# Designing a minibinder against a DUF6193 family protein

The surface covered by the binder combined an extended, proline-rich loop, a helical face bearing aromatic side chains, and a small neighboring patch. It belonged to a DUF6193 family natural product biosynthesis protein from an unclassified Streptomyces. Every structure and binding outcome described here was computed, not measured.

Target sequence: MSEPDAPLPPRRPLPPKPELPDMAEARRRGPAAEVEARWLSLRLAWEWYRSVHGAGVGRRGTIALMEAAMADPVLRQFYPHTSHYNLHFSSTTERIYPKVAPYVMPLGDGRFRVLGANPPVDEEVDTAEEAVALVVARLAPGTPLAATGRPWDAPPTG

Starting binder, 88 residues: GVLSQLDRLLEEYKDEKKLVELIESVKKKVEEVINNDLSKEKKKSKVMEAIDISFDFAFKSKPVNGINYSEIAIMVVDILQAFLKQLQ

Predicted complex (target, then binder):
């Protein structure tokens, strides 16, 4: 017995898409430019998603994580990507998933869970800034920075 | 249900190769959720992955032959969000 057809949701007008940085041009300028352009592109994409669908706790969390990570002198040098609402940090500008840094999962209660890397972490913290600090604290010495290709050895000066 | 809605979109846009690829990919994830004995957490995760793929498609797409692919992808997101709510 087929179930009755539910109506399709209405087609709805969408907000205008932001103008994005030229990733090919940024890549030609080098990895630092590419990392910077990637952060901006990803942030603009998530703001657009928010404008299309509204702000659930998870979406607000991911945006807060990006803001906190972009303000961090170490994490902004990593290449970001998202999966679900989770924010991941790569040591290269290529699509590779090395286990070099923990990733951060925004939670439904507005808190954050920091997961993975070597040795693996699994901790909950209250704020995006605390999550970012924990990721940085758990970076292994020598982890390559995507923006420079150089190893992480000491905290950068702000 | 959710599969019936996705099948209606597949039929309506059957000549639009990229939309078909998106919707078939989404449908496969939904079928896995419905047809397998997954934990509640794994079901939600798989639906959220489908939502991510659909949002990314919507953001990156440009209109083709007068069809706004972004609007159709957001219809897919709306379908999946309703389904996700049912899983809670």
């Amino acid at each position: 017995m087929s179930e009755p057809d539910a109506p399709l949701p209405p087609r709805r007008p969408l907000p205008p898409k932001p103008e994005l940085p030229d990733m090919a041009e940024a890549r030609r300028r080098g990895p630092a430019a590419e990392v910077e352009a990637r952060w901006l592109s990803l942030r603009l994409a998530w703001e657009w998603y928010r404008s299309v669908h509204g702000a659930g706790v998870g979406r607000r969390g991911t945006i807060a994580l990006m803001e906190a990570a972009m303000a961090d002198p170490v994490l902004r040098q990593f290449y970001p990507h998202t999966s679900h609402y989770n924010l991941h940090f790569s040591s290269t500008t290529e699509r590779i998933y090395p286990k070099v840094a923990p990733y951060v999962m925004p939670l439904g209660d507005g808190r954050f869970r920091v997961l993975g890397a070597n040795p693996p972490v699994d901790e909950e913290v209250d704020t995006a800034e605390e999550a970012v600090a924990l990721v940085v604290a758990r970076l292994a010495p020598g982890t390559p920075l995507a923006a420079t290709g150089r190893p992480w050895d000491a905290p950068p000066t702000g | 249900g959710v599969l019936s809605q996705l099948d209606r979109l597949l039929e309506e846009y059957k000549d639009e190769k990229k939309l078909v690829e998106l919707i078939e990919s989404v449908k496969k994830k939904v079928e896995e959720v419905i047809n397998n004995d997954l934990s509640k957490e794994k079901k939600k995760s798989k639906v959220m992955e489908a939502i991510d793929i659909s949002f990314d498609f919507a953001f990156k797409s440009k209109p083709v032959n007068g069809i706004n692919y972004s609007e159709i992808a957001i219809m897919v997101v709306d379908i999946l969000q309703a389904f996700l709510k049912q899983l809670q």

The binder's first helix lay along the target's loop near L8. Its third helix reached target W48, Y49 and H84, and its fourth lay against target P9, R11 and V52. Each step mutated the reference, meaning the best design so far, initially the starting binder.

## Step 1: F to I at positions 55 and 59

With I replacing both F55 and F59, the variant was predicted to bind less strongly than the reference, which stayed in place.

In the third helix, F55 had packed against target Y49, V52, H53 and R59, whereas I55 reached only Y49. I59 kept target P18, A45 and W48 but lost L20, Y49 and the backbone hydrogen bond to K17. Reduced coverage was a plausible cause, though neither mutation was tested alone.

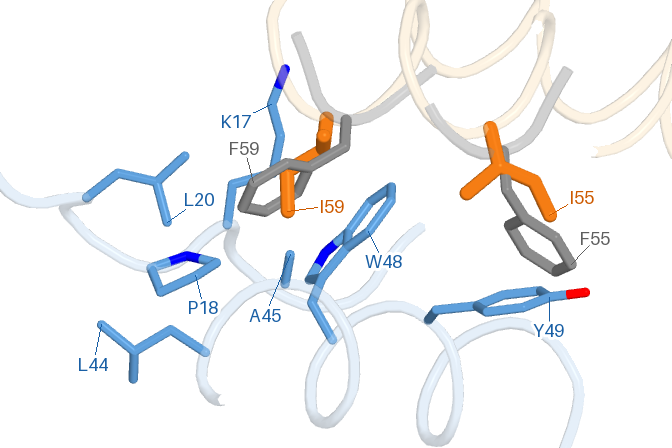
F to I at binder positions 55 and 59 near target K17, W48 and Y49, with old side chains gray, new ones orange and target residues blue. Each close-up shows one of several predicted models, with close polar atoms joined by dashes; the text follows the consensus of the predictions, so the two can differ.

## Step 2: E to T at position 49, K to Y at position 60

The predicted effect of T49 and Y60 was a probable improvement, and both were carried forward.

Binder E49 had only grazed target H84, and K60 had grazed target K17. T49 now hydrogen-bonded to H84, while Y60 packed on target L20 and hydrogen-bonded to S41. Binder S45 switched its bond with H84 from side chain to backbone. Both mutated third-helix positions had gained partners, so either could have helped.

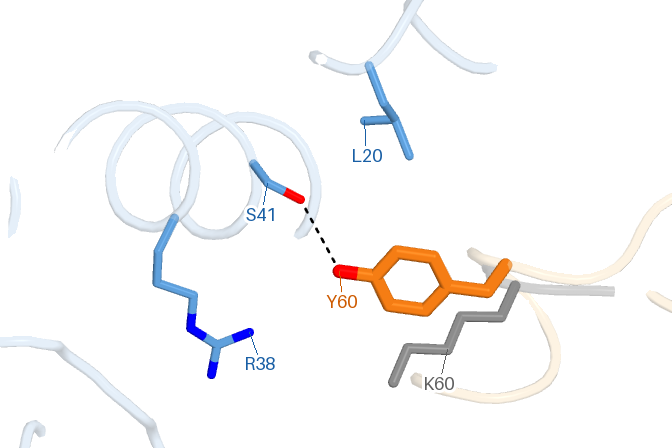
K to Y at binder position 60, with target L20, R38 and S41.

## Step 3: G to H at position 1, D to N at position 78

Given H1 and N78, the variant was expected to fall short of the reference in binding, and it was dropped.

Position 1 remained marginal to the interface. In the fourth helix, N78 preserved D78's packing on target P9 and hydrogen bond to H53, but the neutral amide could not form the salt bridge with target R12. That loss may have contributed.

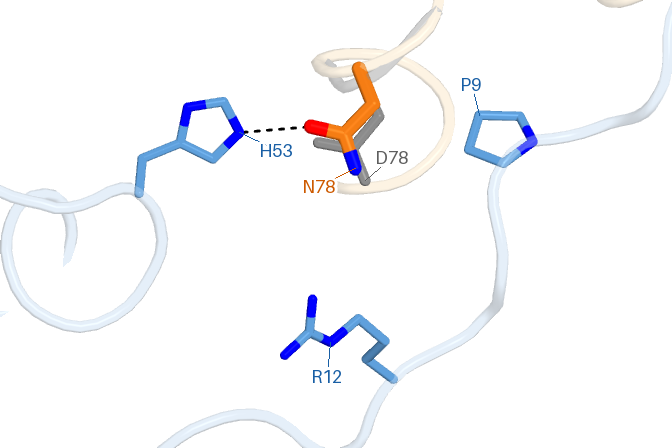
D to N at binder position 78, with target P9, R12 and H53.

## Step 4: L to V at position 9, I to F at position 74

For V9 with F74, the computed call was greatly weakened binding, so the reference stood.

V9, in the first helix, still packed on target L8. I74, in the fourth, had fitted against target L14, W48 and V52, and F74 additionally touched R12, Y49 and H53. More contact was not better here. The ring may have crowded the site, or the shorter V9 may have loosened the binder's own packing.

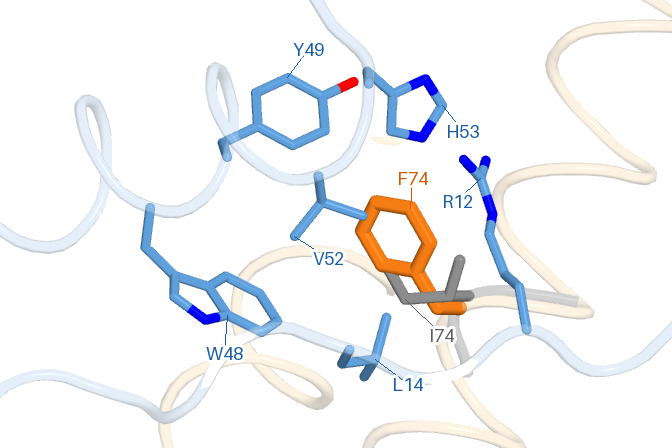
I to F at binder position 74, with target L14, W48, Y49, V52 and H53.

## Step 5: D to N at position 56, F to Q at position 59

N56 and Q59 were modeled together and appeared to impair binding; neither was kept.

Position 56 only brushed target Y49 either way. Q59 retained the backbone bond to target K17 and packing on A45 and W48, but lost P18, L20 and Y49. A polar amide was probably a poor match for this largely nonpolar pocket.

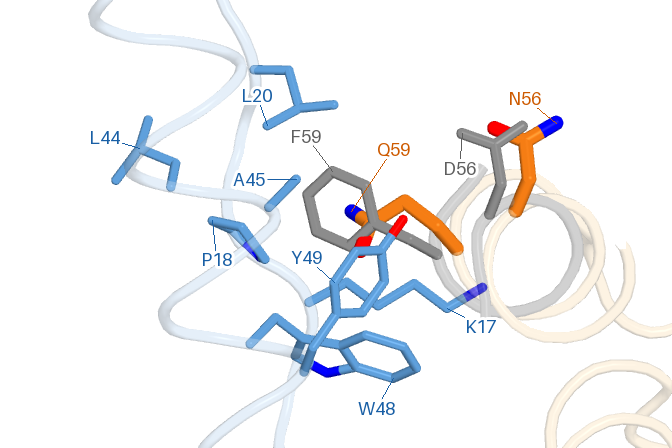
F to Q at binder position 59 and D to N at position 56, with target P18, L20, W48 and Y49.

## Step 6: F to N at position 55, E to Q at position 71

The binder received N55 and Q71, and its predicted affinity rose. This variant became the reference.

N55 still packed on target Y49, gave up R59, and hydrogen-bonded to H53 where F55 had packed. In the fourth helix, Q71 traded E71's salt bridge with target R11 and contact with L14 for packing on R11 and a hydrogen bond to the R12 backbone. Binder E12 now paired with R11, although binder S45 and D52 lost some contact with target H84. Amides seemed suited to these polar partners, but their contributions could not be separated.

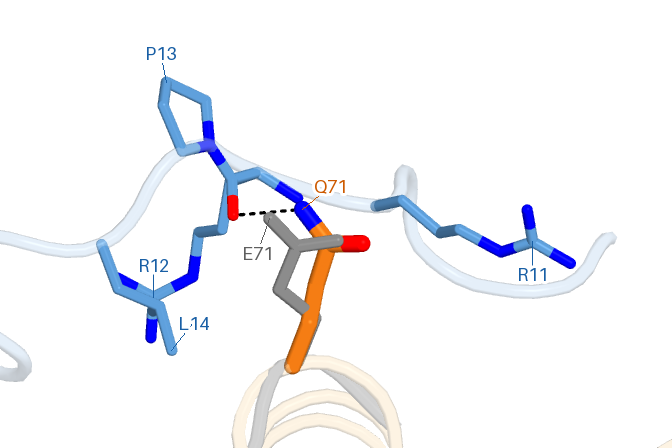
E to Q at binder position 71, with target R11, R12, P13 and L14.

## Step 7: F to K at position 59, D to P at position 78

The variant carrying K59 and P78 was predicted to bind far less strongly than the reference and was discarded.

No reliable bound arrangement emerged, so new contacts could not be read. K59 put a charge where F59 had filled the target's nonpolar pocket. P78 removed the acid facing target R12 and, lacking a backbone NH, could have disrupted the fourth helix.

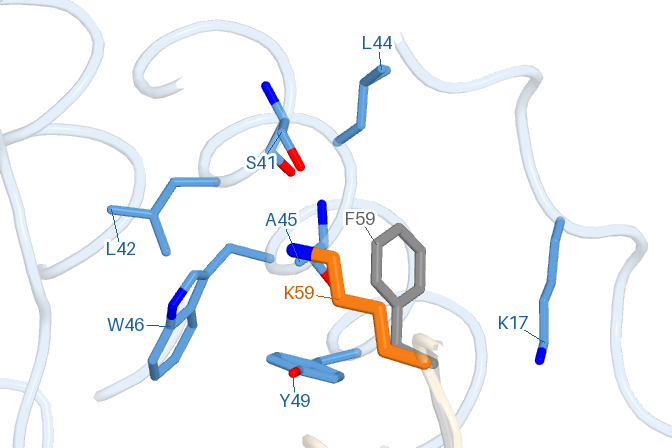
F to K at binder position 59, overlaid on the reference's pose near target K17, A45 and Y49.

## Step 8: R to I at position 8, I to D at position 79

In the prediction, I8 with D79 was a probable wash, leaving the reference in place.

In the first helix, I8 kept R8's packing on target L8 but lost its hydrogen bond to the A6 backbone. In the fourth, D79 abandoned I79's packing on target P9. Binder Q5 and D78 also lost contacts along this loop, suggesting that the edge of the interface was forgiving.

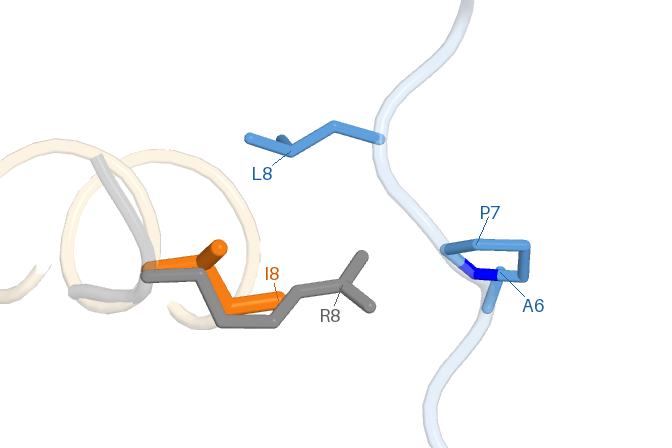
R to I at binder position 8, with target A6, P7 and L8.

## Step 9: V to K at position 2, Q to D at position 71

Given K2 and D71, the variant was expected to roughly equal the reference in binding, and it was not adopted.

Neither residue at position 2 held a lasting target contact. The shorter D71 only skimmed target R11 and L14, losing Q71's bond to the R12 backbone. That bond therefore seemed dispensable, a caution against crediting it for step 6.

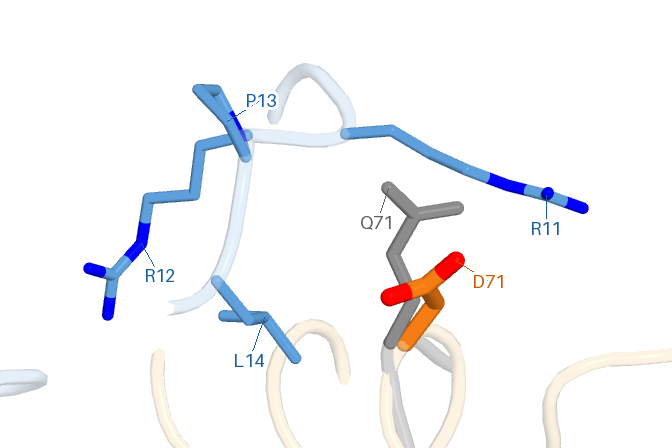
Q to D at binder position 71, with target R11, R12 and L14.

## Step 10: G to S at position 1, I to V at position 72

For S1 with V72, the computed call was essentially unchanged binding, so the reference remained.

Like G1, S1 only grazed the target's loop. Shortening I72 in the fourth helix removed its packing on target R11, apparently at little cost, perhaps because other binder residues still held that arginine.

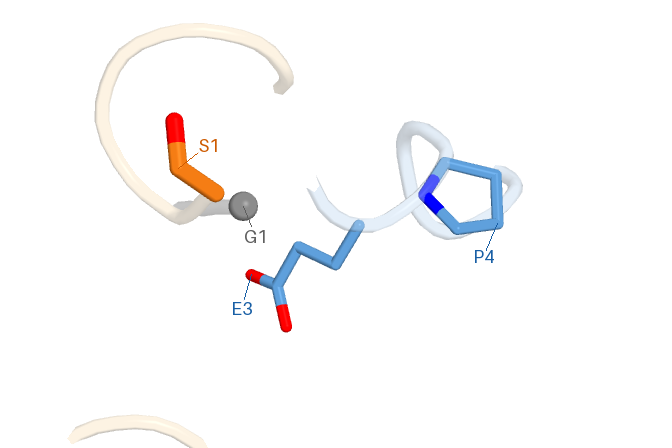
G to S at binder position 1, with target E3 and P4.

## Step 11: R to Y at position 8, D to R at position 78

Modeled together, Y8 and R78 appeared to leave binding about the same and were not retained.

Y8 lost the bond to the target's A6 backbone but packed on P4 as well as L8. R78 replaced the salt bridge to target R12 with a nearby like charge, while hydrogen-bonding to the V52 backbone. New contacts may have compensated. Whatever the cause of step 3's decline, an acid at position 78 did not seem essential.

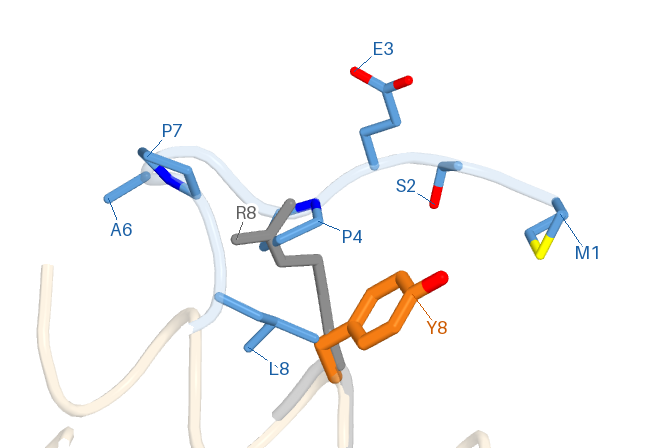
R to Y at binder position 8, with target P4, A6 and L8.

## Step 12: Q to R at position 5, F to K at position 59

With R5 and K59 introduced, predicted affinity fell steeply, and the reference was kept.

R5 still packed on target L8 but lost Q5's bond to the P7 backbone. K59 touched target A45, W46 and Y49 and kept the K17 backbone bond, but lost P18, L20, L44 and W48. Binder T49 and Y60 also lost their hydrogen bonds. Together with step 7, this suggested that the pocket tolerated lysine poorly.

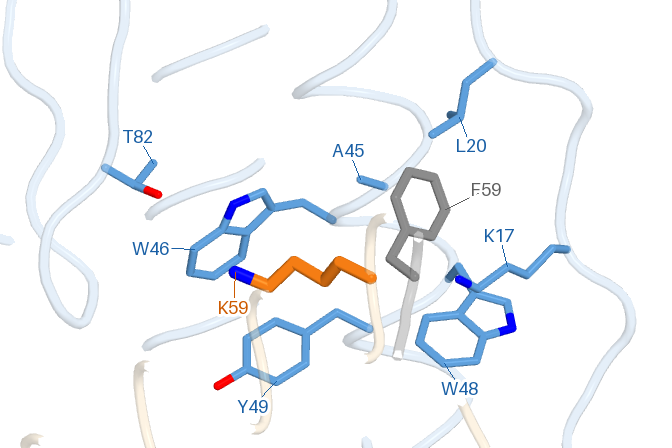
F to K at binder position 59, with target K17, A45, W46 and Y49.

## Step 13: I to A at position 79, Q to R at position 81

The variant with A79 and R81 was predicted to bind about as strongly as the reference and did not replace it.

The small A79 lost most of I79's contact with target P9. Further along the fourth helix, Q81 had brushed target R59, whereas R81 hydrogen-bonded to H53 but approached the positive R12 and R59. Attraction and repulsion may have balanced.

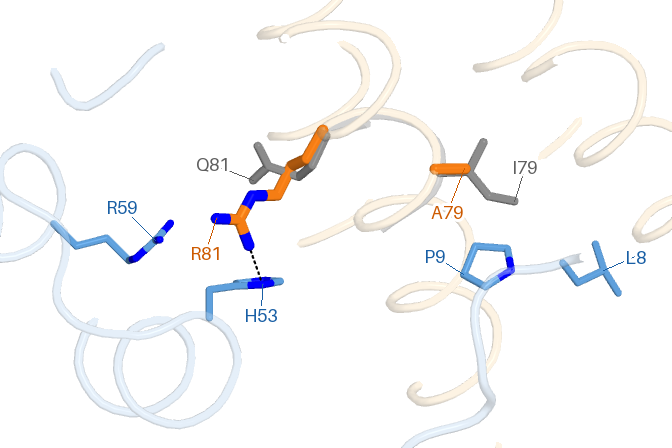
Q to R at binder position 81 and I to A at position 79, with target P9, H53 and R59.

## Step 14: F to I at position 59, I to Y at position 72

I59 with Y72 was computed to be a probable wash, and the reference stayed.

I59 lost target L20 and L44 but, unlike in step 1, retained Y49 and the K17 backbone bond. Y72 added a hydrogen bond to the packing on target R11, while binder E12 and Y13 lost their links to it, and Y60 its bond to target S41. Isoleucine could apparently serve in the pocket in this setting, possibly helped by Y72.

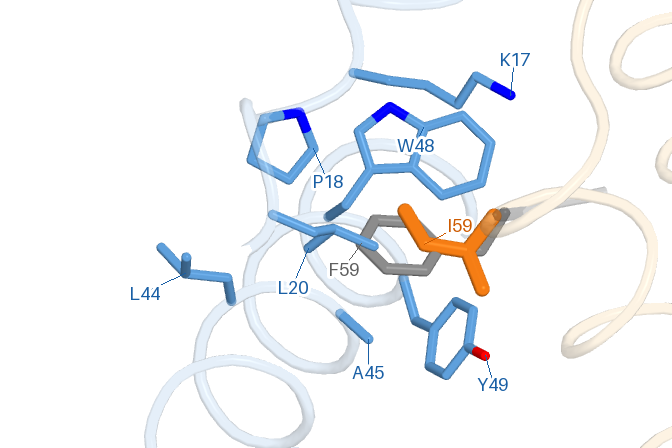
F to I at binder position 59, with target K17, L20, W48 and Y49.

## Step 15: R to K at position 8, L to A at position 9

Given K8 and A9, binding was expected to match the reference, which was retained.

K8 reproduced R8's contacts with target A6 and L8, while A9 lost most of L9's packing on L8. Tolerance of so small a residue pointed toward F74, rather than V9, as the likelier problem in step 4.

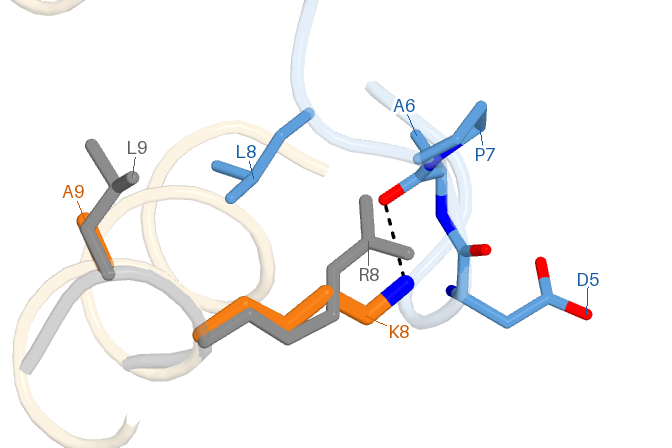
R to K at binder position 8 and L to A at position 9, with target A6, P7 and L8.

## Step 16: M to Y at position 48, A to E at position 58

For Y48 with E58, the predicted call was greatly weakened binding, and neither was kept.

In the third helix, Y48 packed on target H84 and Y85, as M48 had. E58 kept A58's contacts with target K17 and W48, reached Y49, and hydrogen-bonded to H53, which lost its bond to binder N55. The contacts did not explain so large a decline, although burying a charge beside aromatic rings could have been costly.

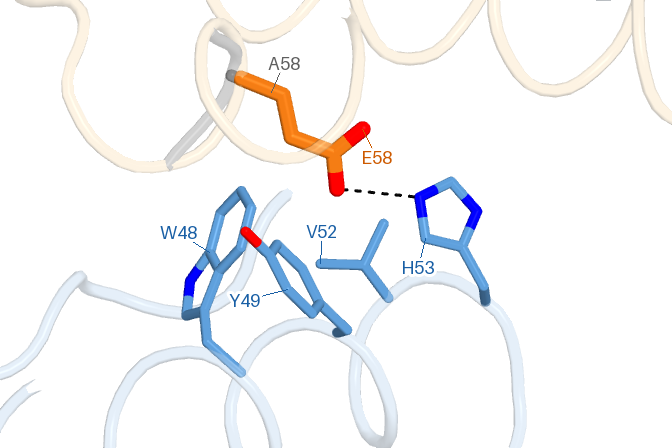
A to E at binder position 58, with target W48, Y49, V52 and H53.

## The resulting design

The best design was the step 6 variant, carrying T49, N55, Y60 and Q71. It was predicted to bind far better than the starting binder, with a confidently modeled interface.

Final sequence: GVLSQLDRLLEEYKDEKKLVELIESVKKKVEEVINNDLSKEKKKSKVMTAIDISNDFAFYSKPVNGINYSQIAIMVVDILQAFLKQLQ

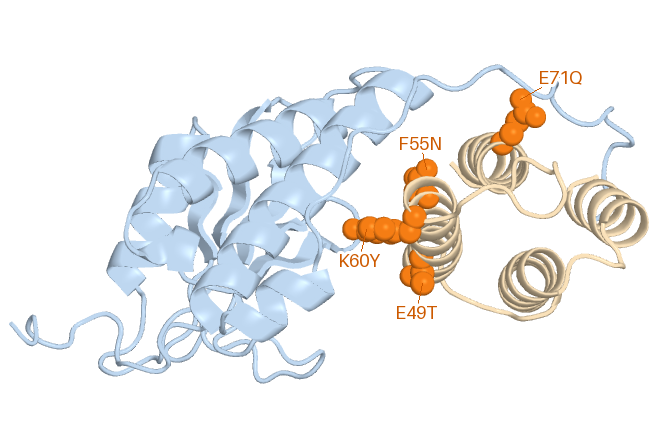
The final complex, with the target pale blue, the binder pale orange and side chains differing from the start as orange spheres.

## What this target wanted from a binder

The predictions favored a hydrophobic anchor at binder position 59, preferably F, in the pocket lined by target P18, L20, L44, A45, W48 and Y49. Nearby, they favored a small A58, an aliphatic I74 and backbone hydrogen bonds to target K17. Around this core, they favored side chains with matching partners: T49 at target H84, Y60 at L20 and S41, and N55 at H53. Binder M48, against target H84 and Y85, and D78, opposite R12, were reasonable to retain.

Binder positions 8, 9, 71, 72 and 79, along the target's loop, accepted varied side chains. The substitutions to avoid were K or Q at position 59, F at 74, E at 58 and P at 78, although each was tested only alongside another mutation.